# Antibody Fv substitutions at an interface with ribosome hibernation promoting factor

Target, ribosome hibernation promoting factor: MQITIRGHHLSITPAIEENIRDRFTQMTKHIDQVNSMQVKLSKDHQLDKRSKKGSANHIAEAIVRLPGIELFAQASADDMYNAITKLTDKLKRQLDKHRKMQLDYQPMEILAT

Starting antibody Fv: VH: EVKLVESEGGLVQPGSSMKFSCTASGFTFSDYDMAWVRQVPGKGLEWVANIDLDTGETDYLDSLKSRFIISRDNAKNILYLQMSSLKSEDTATYYCARADYLGSFDYWGQGTTLTVSS VL: DIVMTQSQKFMSTSVGDRVSVTCKASQNVFFVLAWYQQKPGQSPKALIYSASKRNSGVPDRFTGSGSGTDFTLTINNVQSEDLAYFCQQSTELPYTFGGGTKLEIK

Predicted structure:
């Protein structure tokens, strides 16, 4: 699995990189094919799209590309590990929502022939 | 076929309360996030609120969060918008909308008009 | 808040023409952009999600392109009922819409 990790105005430590790789691997463990993952970590520049303005100055964002689908999420927190946790939770929720929608409209028996 | 049908609109005075409902059919209602979006006459569209499919977590436009409550009844396939302390600026057509996994709206109701005037 | 700008409020065109409707975001919204069509007296109809993917039932004369901050909806073979188009971002709350572009058909 290939994960591209970038820092914007911060250095990516080995501990942060390991945390990202572990959490993203766990998130995608039941997925047959992941085309790419791009993760960007930044500090003190923009609010997370789904969080309030305030003390959350660590921002994690990701694009995950699967066959025929692209996921995007942003999260912020008062430390980078919490921001990464929120990020992966949001991506997992997007994936689950997409799977539920696909299963509801395309039952396997209807698709068999 | 996906259908979203909002309840009847109305004319109310400032300070009043009103509740819209939206009846959903043609899809598994509990598998979708739902939203309300409004359109002021002659102006653009404004997102009002959304509600998560499982957790029931809600998000609101900040200026509305003290007065508007979004809710859902998954057993009845109904989305609600409870509005209180209405102001003339709340005059708009309100749309029930179904959200996809990215937060765009793939199906919209026909809309219901709220007029708030003295 | 992310401001979505459609700089052309009105565009004159003719049936059969090809037109491009533009939308600019005040900050990077990546590919998380949708396009809607609204005909007079009707609710919005979804055309494009994820910047370039057509919603179900949408004819291929509608094409979405762009990423980041600059987006285009290209409409081939304009028809007499193609009247207003709106863009929308959903990268962060509040979700925001462009002000719309109305086609004037001659």
């Amino acid at each position: 699995m290939q994960i591209t990790i970038r820092g914007h105005h911060l250095s990516i430590t080995p501990a942060i990189e390991e945390n990202i790789r572990d959490r993203f691997t766990q998130m995608t463990k039941h997925i047959d094919q992941v085309n790419s993952m791009q993760v960007k970590l930044s500090k003190d520049h923009q609010l997370d799209k789904r969080s309030k303005k305030g003390s959350a100055n660590h921002i994690a964002e990701a694009i995950v590309r699967l066959p025929g689908i692209e996921l995007f999420a942003q999260a912020s927190a008062d430390d980078m590990y919490n921001a990464i946790t929120k990020l992966t939770d949001k991506l997992k929720r997007q994936l689950d929502k997409h799977r539920k929608m696909q299963l509801d409209y395309q039952p396997m028996e209807i698709l068999a022939t | 076929e996906v259908k979203l049908v909002e309840s009847e609109g109305g004319l109310v005075q400032p300070g009043s309360s009103m509740k819209f409902s939206c009846t959903a059919s043609g899809f598994t209602f509990s598998d979708y996030d739902m939203a309300w979006v409004r359109q002021v006459p002659g102006k653009g569209l404004e997102w009002v609120a959304n509600i998560d499919l499982d957790t029931g977590e809600t998000d609101y436009l900040d200026s509305l969060k003290s007065r508007f409550i979004i809710s859902r009844d998954n057993a009845k396939n109904i989305l609600y918008l409870q509005m209180s302390s209405l102001k003339s600026e709340d005059t708009a057509t309100y749309y029930c909308a179904r959200a996809d996994y990215l937060g765009s709206f793939d199906y919209w109701g026909q809309g219901t008009t709220l007029t708030v005037s003295s | 808040d992310i401001v979505m700008t459609q700089s052309q409020k009105f565009m004159s065109t003719s049936v059969g023409d090809r037109v491009s409707v533009t939308c600019k975001a005040s900050q990077n919204v990546f590919f998380v952009l949708a396009w809607y069509q609204q005909k007079p007296g009707q609710s919005p109809k979804a055309l494009i999600y994820s910047a370039s993917k057509r919603n179900s039932g949408v004819p291929d004369r509608f094409t979405g392109s762009g990423s980041g901050t600059d987006f285009t909806l290209t409409i081939n073979n304009v028809q007499s009922e193609d009247l207003a188009y709106f863009c929308q971002q959903s990268t962060e709350l509040p979700y925001t819409f462009g002000g719309g572009t109305k086609l004037e058909i001659k």

The site combines a target helix bearing Gln94, Lys97, His98, Lys100, Met101 and Asp104 with strands bearing Ile63 and Ile69 through Phe72. Initially, CDR-H1 and CDR-H2 face the helix, CDR-L1 and CDR-L3 gather around Phe72, and heavy Tyr101 of CDR-H3 spans helix and strand.

Binder residues are always marked heavy or light, and unmarked residues belong to the target. Numbering is sequential along each chain and follows no antibody scheme. All structures and binding effects come from computation, not measurement. Each candidate is made from and compared with the parent sequence, the best design up to that point.

## CDR-H1 at the helix and CDR-L1 at the strands

Candidate 1 combines heavy Tyr32His with light Phe30Ser. The original tyrosine only grazes Met101, while the phenylalanine rests against Ile63 and Phe72. The pair is predicted to be beneficial and becomes the parent sequence. The histidine sits against Met101, and the serine retains contact with Phe72. Elsewhere, heavy Thr28 gains a hydrogen bond to Asp104 and heavy Leu53 reaches Lys100, although light Phe31 loses Ile63. Closer engagement of the helix may outweigh the reduced strand coverage.

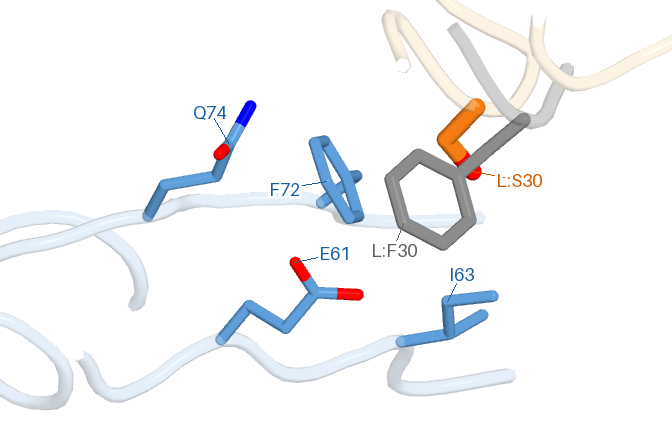
Light Phe30Ser is shown with Glu61, Ile63, Phe72 and Gln74, with the old side chain gray, the new one orange and target residues blue. Each close-up shows one of several predicted models, with close polar atoms joined by dashes; the description keeps to bonds found in a majority of the models.

Candidate 2 carries heavy Thr28Val and heavy Leu102Phe. The threonine hydrogen-bonds to Asp104 through both backbone and side chain, and the leucine lies against Gln94. Predicted binding is much weaker. No reliable complex emerges, so new contacts cannot be assigned. Valine lacks the hydroxyl that engages Asp104, and phenylalanine may crowd Gln94; either could contribute.

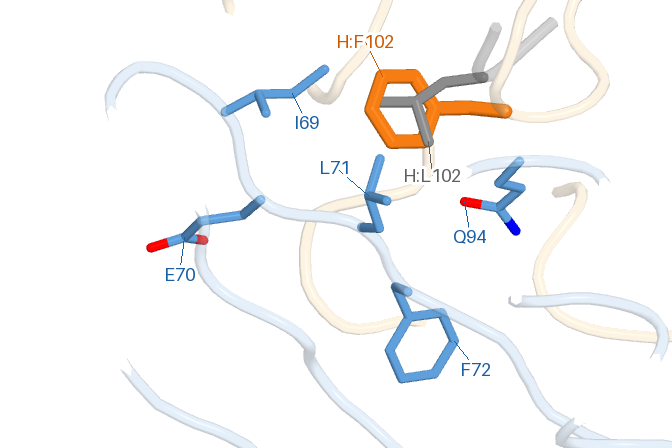
Heavy Leu102Phe is shown with Ile69, Glu70, Leu71, Phe72 and Gln94.

In candidate 3, heavy Asp100Ala replaces a residue in marginal contact with Met101, and light Phe31Tyr alters a ring lying over Glu70, Leu71 and Phe72. The combination is computed to be strongly unfavorable, and the placement of the Fv is uncertain. The added hydroxyl might be costly to bury against the strand, but the alanine cannot be ruled out as a cause.

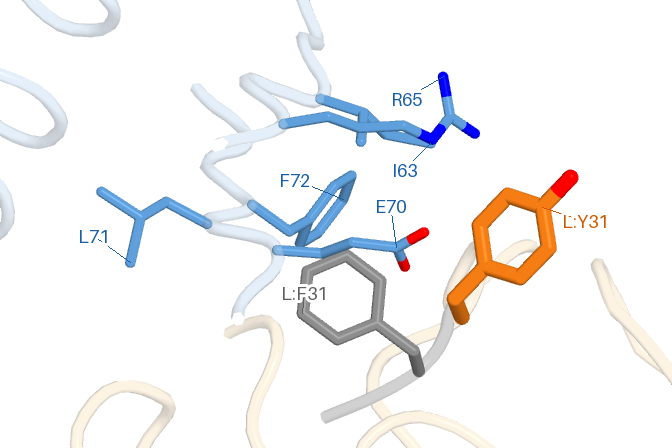
Light Phe31Tyr appears beside Ile63, Arg65, Glu70, Leu71 and Phe72.

## CDR-H3 between helix and strand

Candidate 4 introduces heavy Glu57Asp, heavy Asp100Tyr and heavy Tyr101Arg. The two acidic residues only brush Arg93 and Met101, respectively. Heavy Tyr101 contacts Ile69, Leu71, Gln94, Lys97 and His98 and hydrogen-bonds to the Glu70 backbone. The predicted effect is strongly negative, with no dependable binding geometry. One plausible cause is the exchange of an aromatic ring for a positive charge beside hydrophobic residues and Lys97.

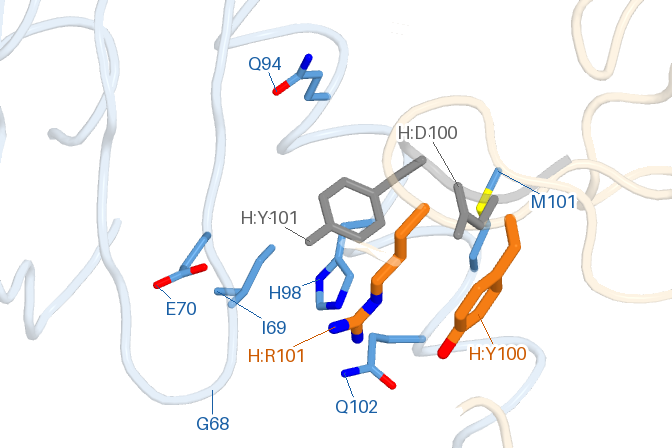
Heavy Tyr101Arg and heavy Asp100Tyr are overlaid on the parent's pose near Ile69, Glu70, Gln94, His98 and Met101.

Candidate 5 pairs heavy Tyr101Phe, at the ring bonded to the Glu70 backbone, with heavy Leu102Ile, at the residue adjoining Gln94. Together they are predicted to be highly deleterious, and the model settles on no clear arrangement. Although both substitutions look conservative, removing the hydroxyl or moving the aliphatic branch nearer the backbone could disturb the fit of CDR-H3.

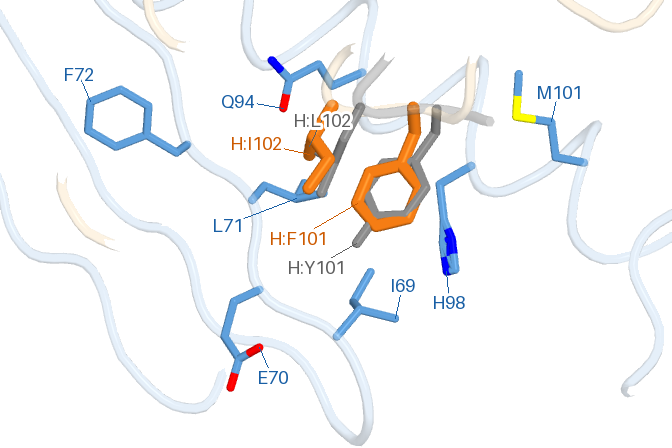
Heavy Tyr101Phe and heavy Leu102Ile are drawn with Ile69 through Phe72, Gln94, His98 and Met101.

## The helix around Met101 and Asp104

Candidate 6 contains heavy Asp31Phe and the reversion heavy His32Tyr. The aspartate contacts Lys100 but lies close to the like-charged Asp104, and the histidine contacts Met101. Predicted binding is stronger, and this candidate becomes the parent sequence. The phenylalanine covers Lys100 and Asp104, while the tyrosine meets Met101 and Asp104 and hydrogen-bonds to the latter. Heavy Asp100 and heavy Tyr101 also close on Met101, and light Lys53 gains a hydrogen bond to the Gly68 backbone. Relief of charge repulsion and broader helix coverage are likely explanations. The reversion also cautions against crediting the histidine for the earlier gain.

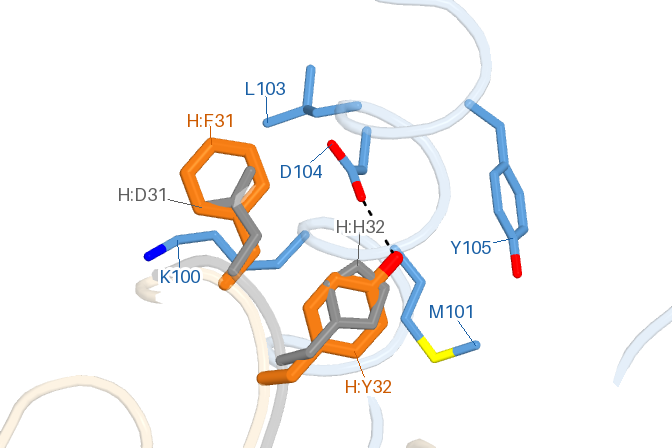
Heavy Asp31Phe and heavy His32Tyr are shown with Lys100, Met101, Leu103, Asp104 and Tyr105.

Candidate 7 brings together heavy Tyr101Phe, light Ser30Phe and light Val32Gly. The tyrosine here contacts Leu71, Lys97, His98 and Met101 and bonds to the Glu70 backbone, while both light residues touch Phe72. This set is computed to be highly unfavorable and yields no trustworthy structure. A second loss involving heavy Tyr101Phe suggests a role for the hydroxyl, though removing the valine side chain from Phe72 could also matter.

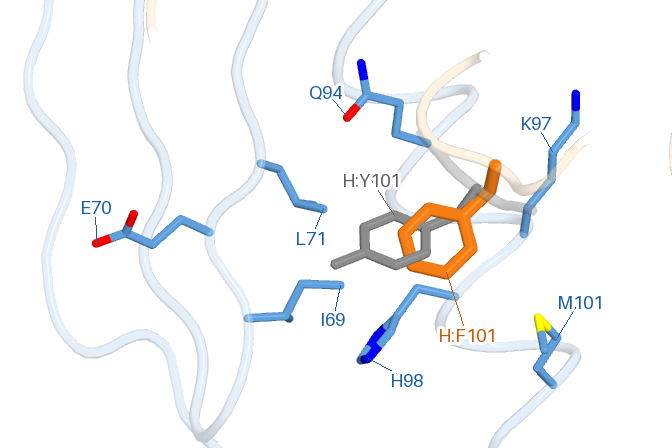
Heavy Tyr101Phe appears among Ile69, Glu70, Leu71, Gln94, Lys97, His98 and Met101.

## The strand surface around Phe72

Candidate 8 places asparagine at two positions, through heavy Leu102Asn and light Phe31Asn. The leucine now only skims Glu70 and Gln94, whereas the phenylalanine covers Glu70, Leu71 and Phe72. The predicted effect is negative. Heavy Asn102 remains peripheral, near Leu71 and Gln94, and light Asn31 keeps only a faint contact with Glu70. Heavy Asp52 also loses its salt bridge to Arg93. Loss of aromatic coverage on the strand is the simplest interpretation.

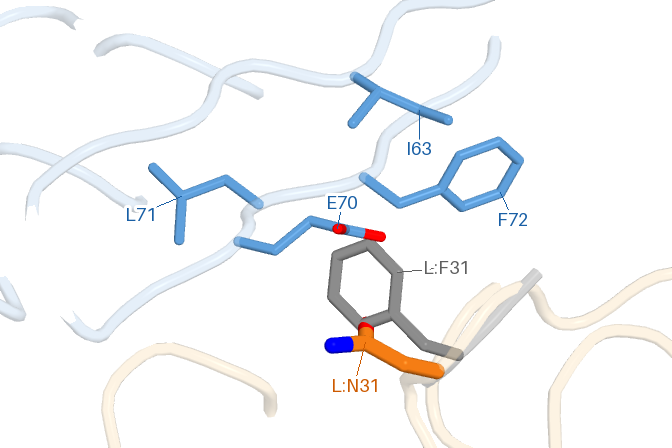
Light Phe31Asn is drawn with Ile63, Glu70, Leu71 and Phe72.

Candidate 9 comprises heavy Asp100Asn, light Thr91Val and light Glu92Leu. The aspartate adjoins Met101, the threonine adjoins Phe72, and the glutamate hydrogen-bonds to Gln74. The combination is computed to be favorable and is carried forward as the parent sequence. Asparagine and valine keep their predecessors' partners, while leucine gives up the hydrogen bond and only brushes Gln74 and Lys90. These contacts do not explain the gain. Removing negative charges and presenting a nonpolar group to Phe72 may lower the cost of displacing water.

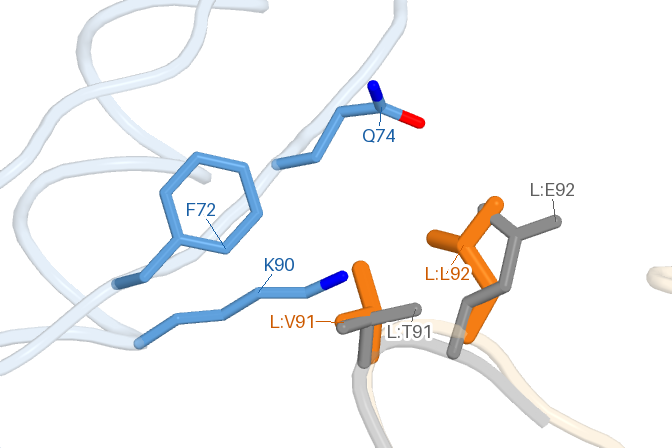
Light Thr91Val and light Glu92Leu are shown with Phe72, Gln74 and Lys90.

## Heavy position 31 and the light-chain loops

Candidate 10 has heavy Phe31Arg, light Ser30Phe and light Val91Thr. The heavy phenylalanine lies across Lys100 and Asp104, and both light residues contact Phe72. Predicted binding is far weaker. Yet the arginine contacts Lys100 and Leu103 and forms a salt bridge with Asp104, light Phe30 reaches Glu61, Ile63 and Phe72, and the threonine stays on Phe72. Heavy Tyr101 and light Ser50 gain hydrogen bonds to Glu70, while heavy Thr28 loses its backbone bond to Asp104. The contacts account poorly for so large a decline, which shows that an added salt bridge need not improve the prediction.

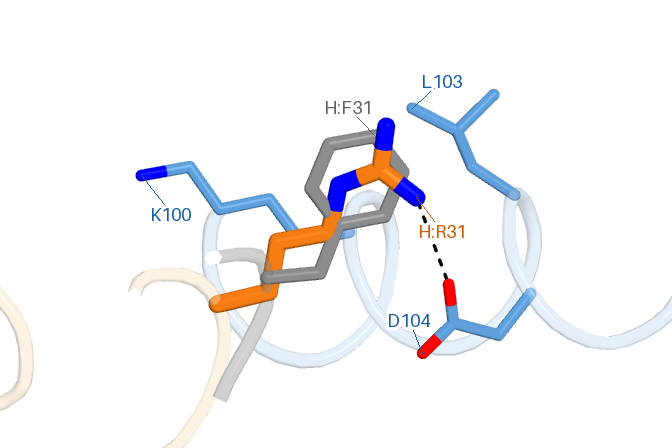
Heavy Phe31Arg appears beside Lys100, Leu103 and Asp104.

Candidate 11 combines heavy Phe31Val, at the same Lys100 and Asp104 contact, with light Gln27Leu and light Val29Lys. The glutamine hydrogen-bonds to Gln74, and light Val29 grazes Phe72. These substitutions are predicted to be strongly deleterious. Heavy Val31 retains only Lys100, the leucine has no persistent partner, and the lysine lies loosely near Ile59, Glu61 and Gln74. Heavy Tyr32 loses packing against Asp104, and light Phe31 withdraws from Glu70 and Leu71. Thinner coverage of both surfaces probably outweighs gains elsewhere, including a salt bridge from heavy Asp54 to Arg93.

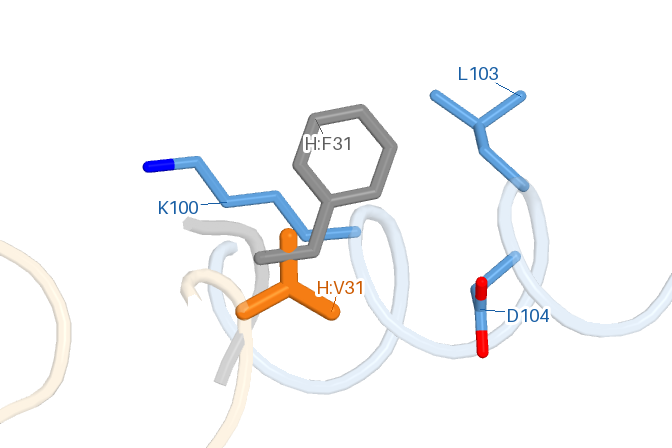
Heavy Phe31Val is drawn with Lys100, Leu103 and Asp104.

## The surroundings of Glu70 and Lys97

Candidate 12 carries heavy Thr28Lys, heavy Arg98Leu and light Phe31Tyr. The threonine hydrogen-bonds to Asp104, the arginine has no consistent target partner, and the phenylalanine now spans Ile63, Glu70, Leu71 and Phe72. The predicted effect is large and negative. The lysine scarcely reaches Asp104, the tyrosine only skims Glu70, and light Lys53 loses its salt bridge to Glu70. As in candidate 3, the strand may accommodate tyrosine poorly, although the lost Asp104 bonds offer another explanation.

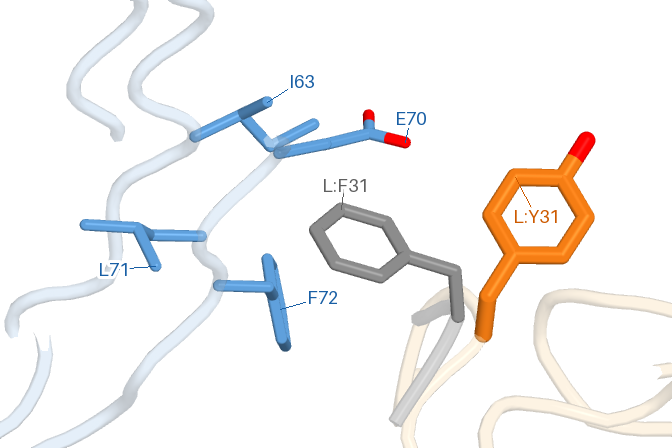
Light Phe31Tyr is shown with Ile63, Glu70, Leu71 and Phe72.

In candidate 13, heavy Leu53Arg replaces a residue resting on Lys97, and light Phe31Leu replaces the ring spanning Ile63 and Glu70 through Phe72. The pair is computed to be very unfavorable. The arginine contacts Asp96, Lys97 and Lys100 and bonds to the Asp96 backbone, but light Leu31 holds only Glu70, and the light Lys53 salt bridge again disappears. Leucine may be an inadequate stand-in for a flat ring, and arginine may be repelled by the neighboring lysines.

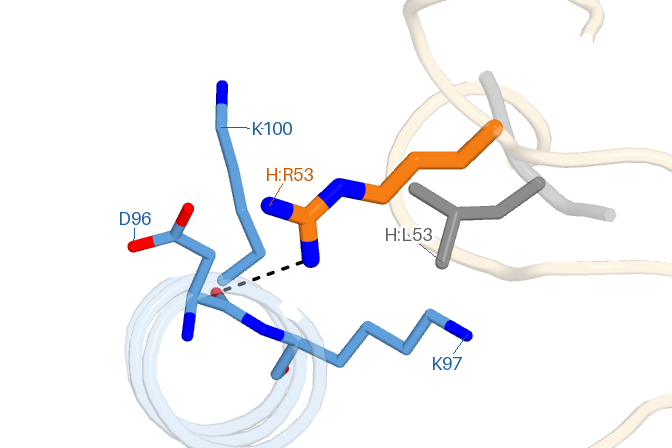
Heavy Leu53Arg appears with Asp96, Lys97 and Lys100.

Candidate 14 alters two residues that contact Phe72, through light Val32Gly and light Val91Thr. Predicted binding is weaker. The threonine maintains its contact, but the glycine makes no lasting one. Heavy Tyr101 loses Ile69, light Phe31 loses Leu71, and light Lys53 no longer pairs with Glu70. A smaller, more polar surface around Phe72 plausibly loosens the fit along the strand.

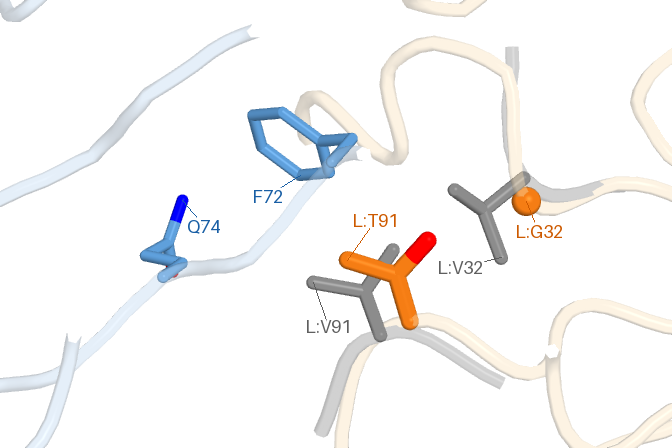
Light Val91Thr and light Val32Gly are drawn with Phe72 and Gln74.

Candidate 15 introduces heavy Tyr32Val, heavy Asp33Trp and light Lys53Glu. The tyrosine contacts Met101 and bonds to Asp104, the aspartate forms a salt bridge with Lys97, and the lysine engages Glu70 and the Gly68 backbone. The set is predicted to be severely deleterious, and the complex cannot be modelled reliably. The likely reasons are the removal of complementary polar groups on both chains and a new negative charge facing Glu70.

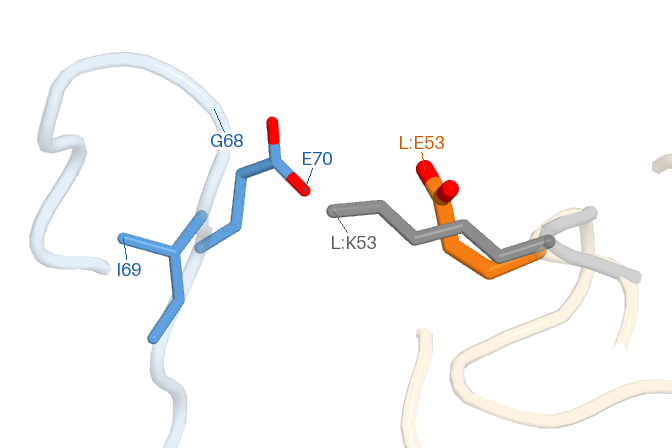
Light Lys53Glu is overlaid on the parent's pose beside Gly68, Ile69 and Glu70.

## The whole interface

The best design overall is candidate 9: VH: EVKLVESEGGLVQPGSSMKFSCTASGFTFSFYDMAWVRQVPGKGLEWVANIDLDTGETDYLDSLKSRFIISRDNAKNILYLQMSSLKSEDTATYYCARANYLGSFDYWGQGTTLTVSS VL: DIVMTQSQKFMSTSVGDRVSVTCKASQNVSFVLAWYQQKPGQSPKALIYSASKRNSGVPDRFTGSGSGTDFTLTINNVQSEDLAYFCQQSVLLPYTFGGGTKLEIK

It differs from the start by heavy Asp31Phe, heavy Asp100Asn, light Phe30Ser, light Thr91Val and light Glu92Leu. Its predicted binding is much stronger than that of the starting Fv, and its interface is modelled with confidence. Because substitutions always come in groups, their individual contributions remain inferences.

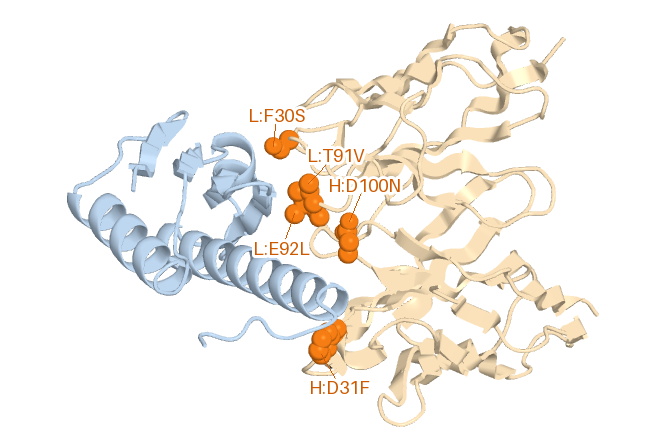
The final complex is shown with the target pale blue, the binder pale orange and side chains that differ from the start as orange spheres.

Along the helix, the predictions favor phenylalanine at heavy position 31 and hydrogen bonds to Asp104 from heavy Thr28 and heavy Tyr32. Acidic partners meet the lysines, with heavy Asp33 and heavy Asp52 at Lys97 and heavy Asp54 at Lys100, while neutral heavy Asn100 adjoins Met101. Heavy Tyr101 links helix and strand, and every candidate replacing it fares much worse, even though its bond to Glu70 is absent from the final model.

On the strands, the predictions favor light Phe31 as a flat nonpolar cover, a small serine at light position 30, valines at light positions 32 and 91 against Phe72, and positive light Lys53 beside Glu70. They disfavor combinations that replace light Phe31 with tyrosine, leucine or asparagine, put arginine or valine at heavy position 31, remove the side chain of light Val32, or strip away the polar partners of Asp104, Lys97 and Glu70.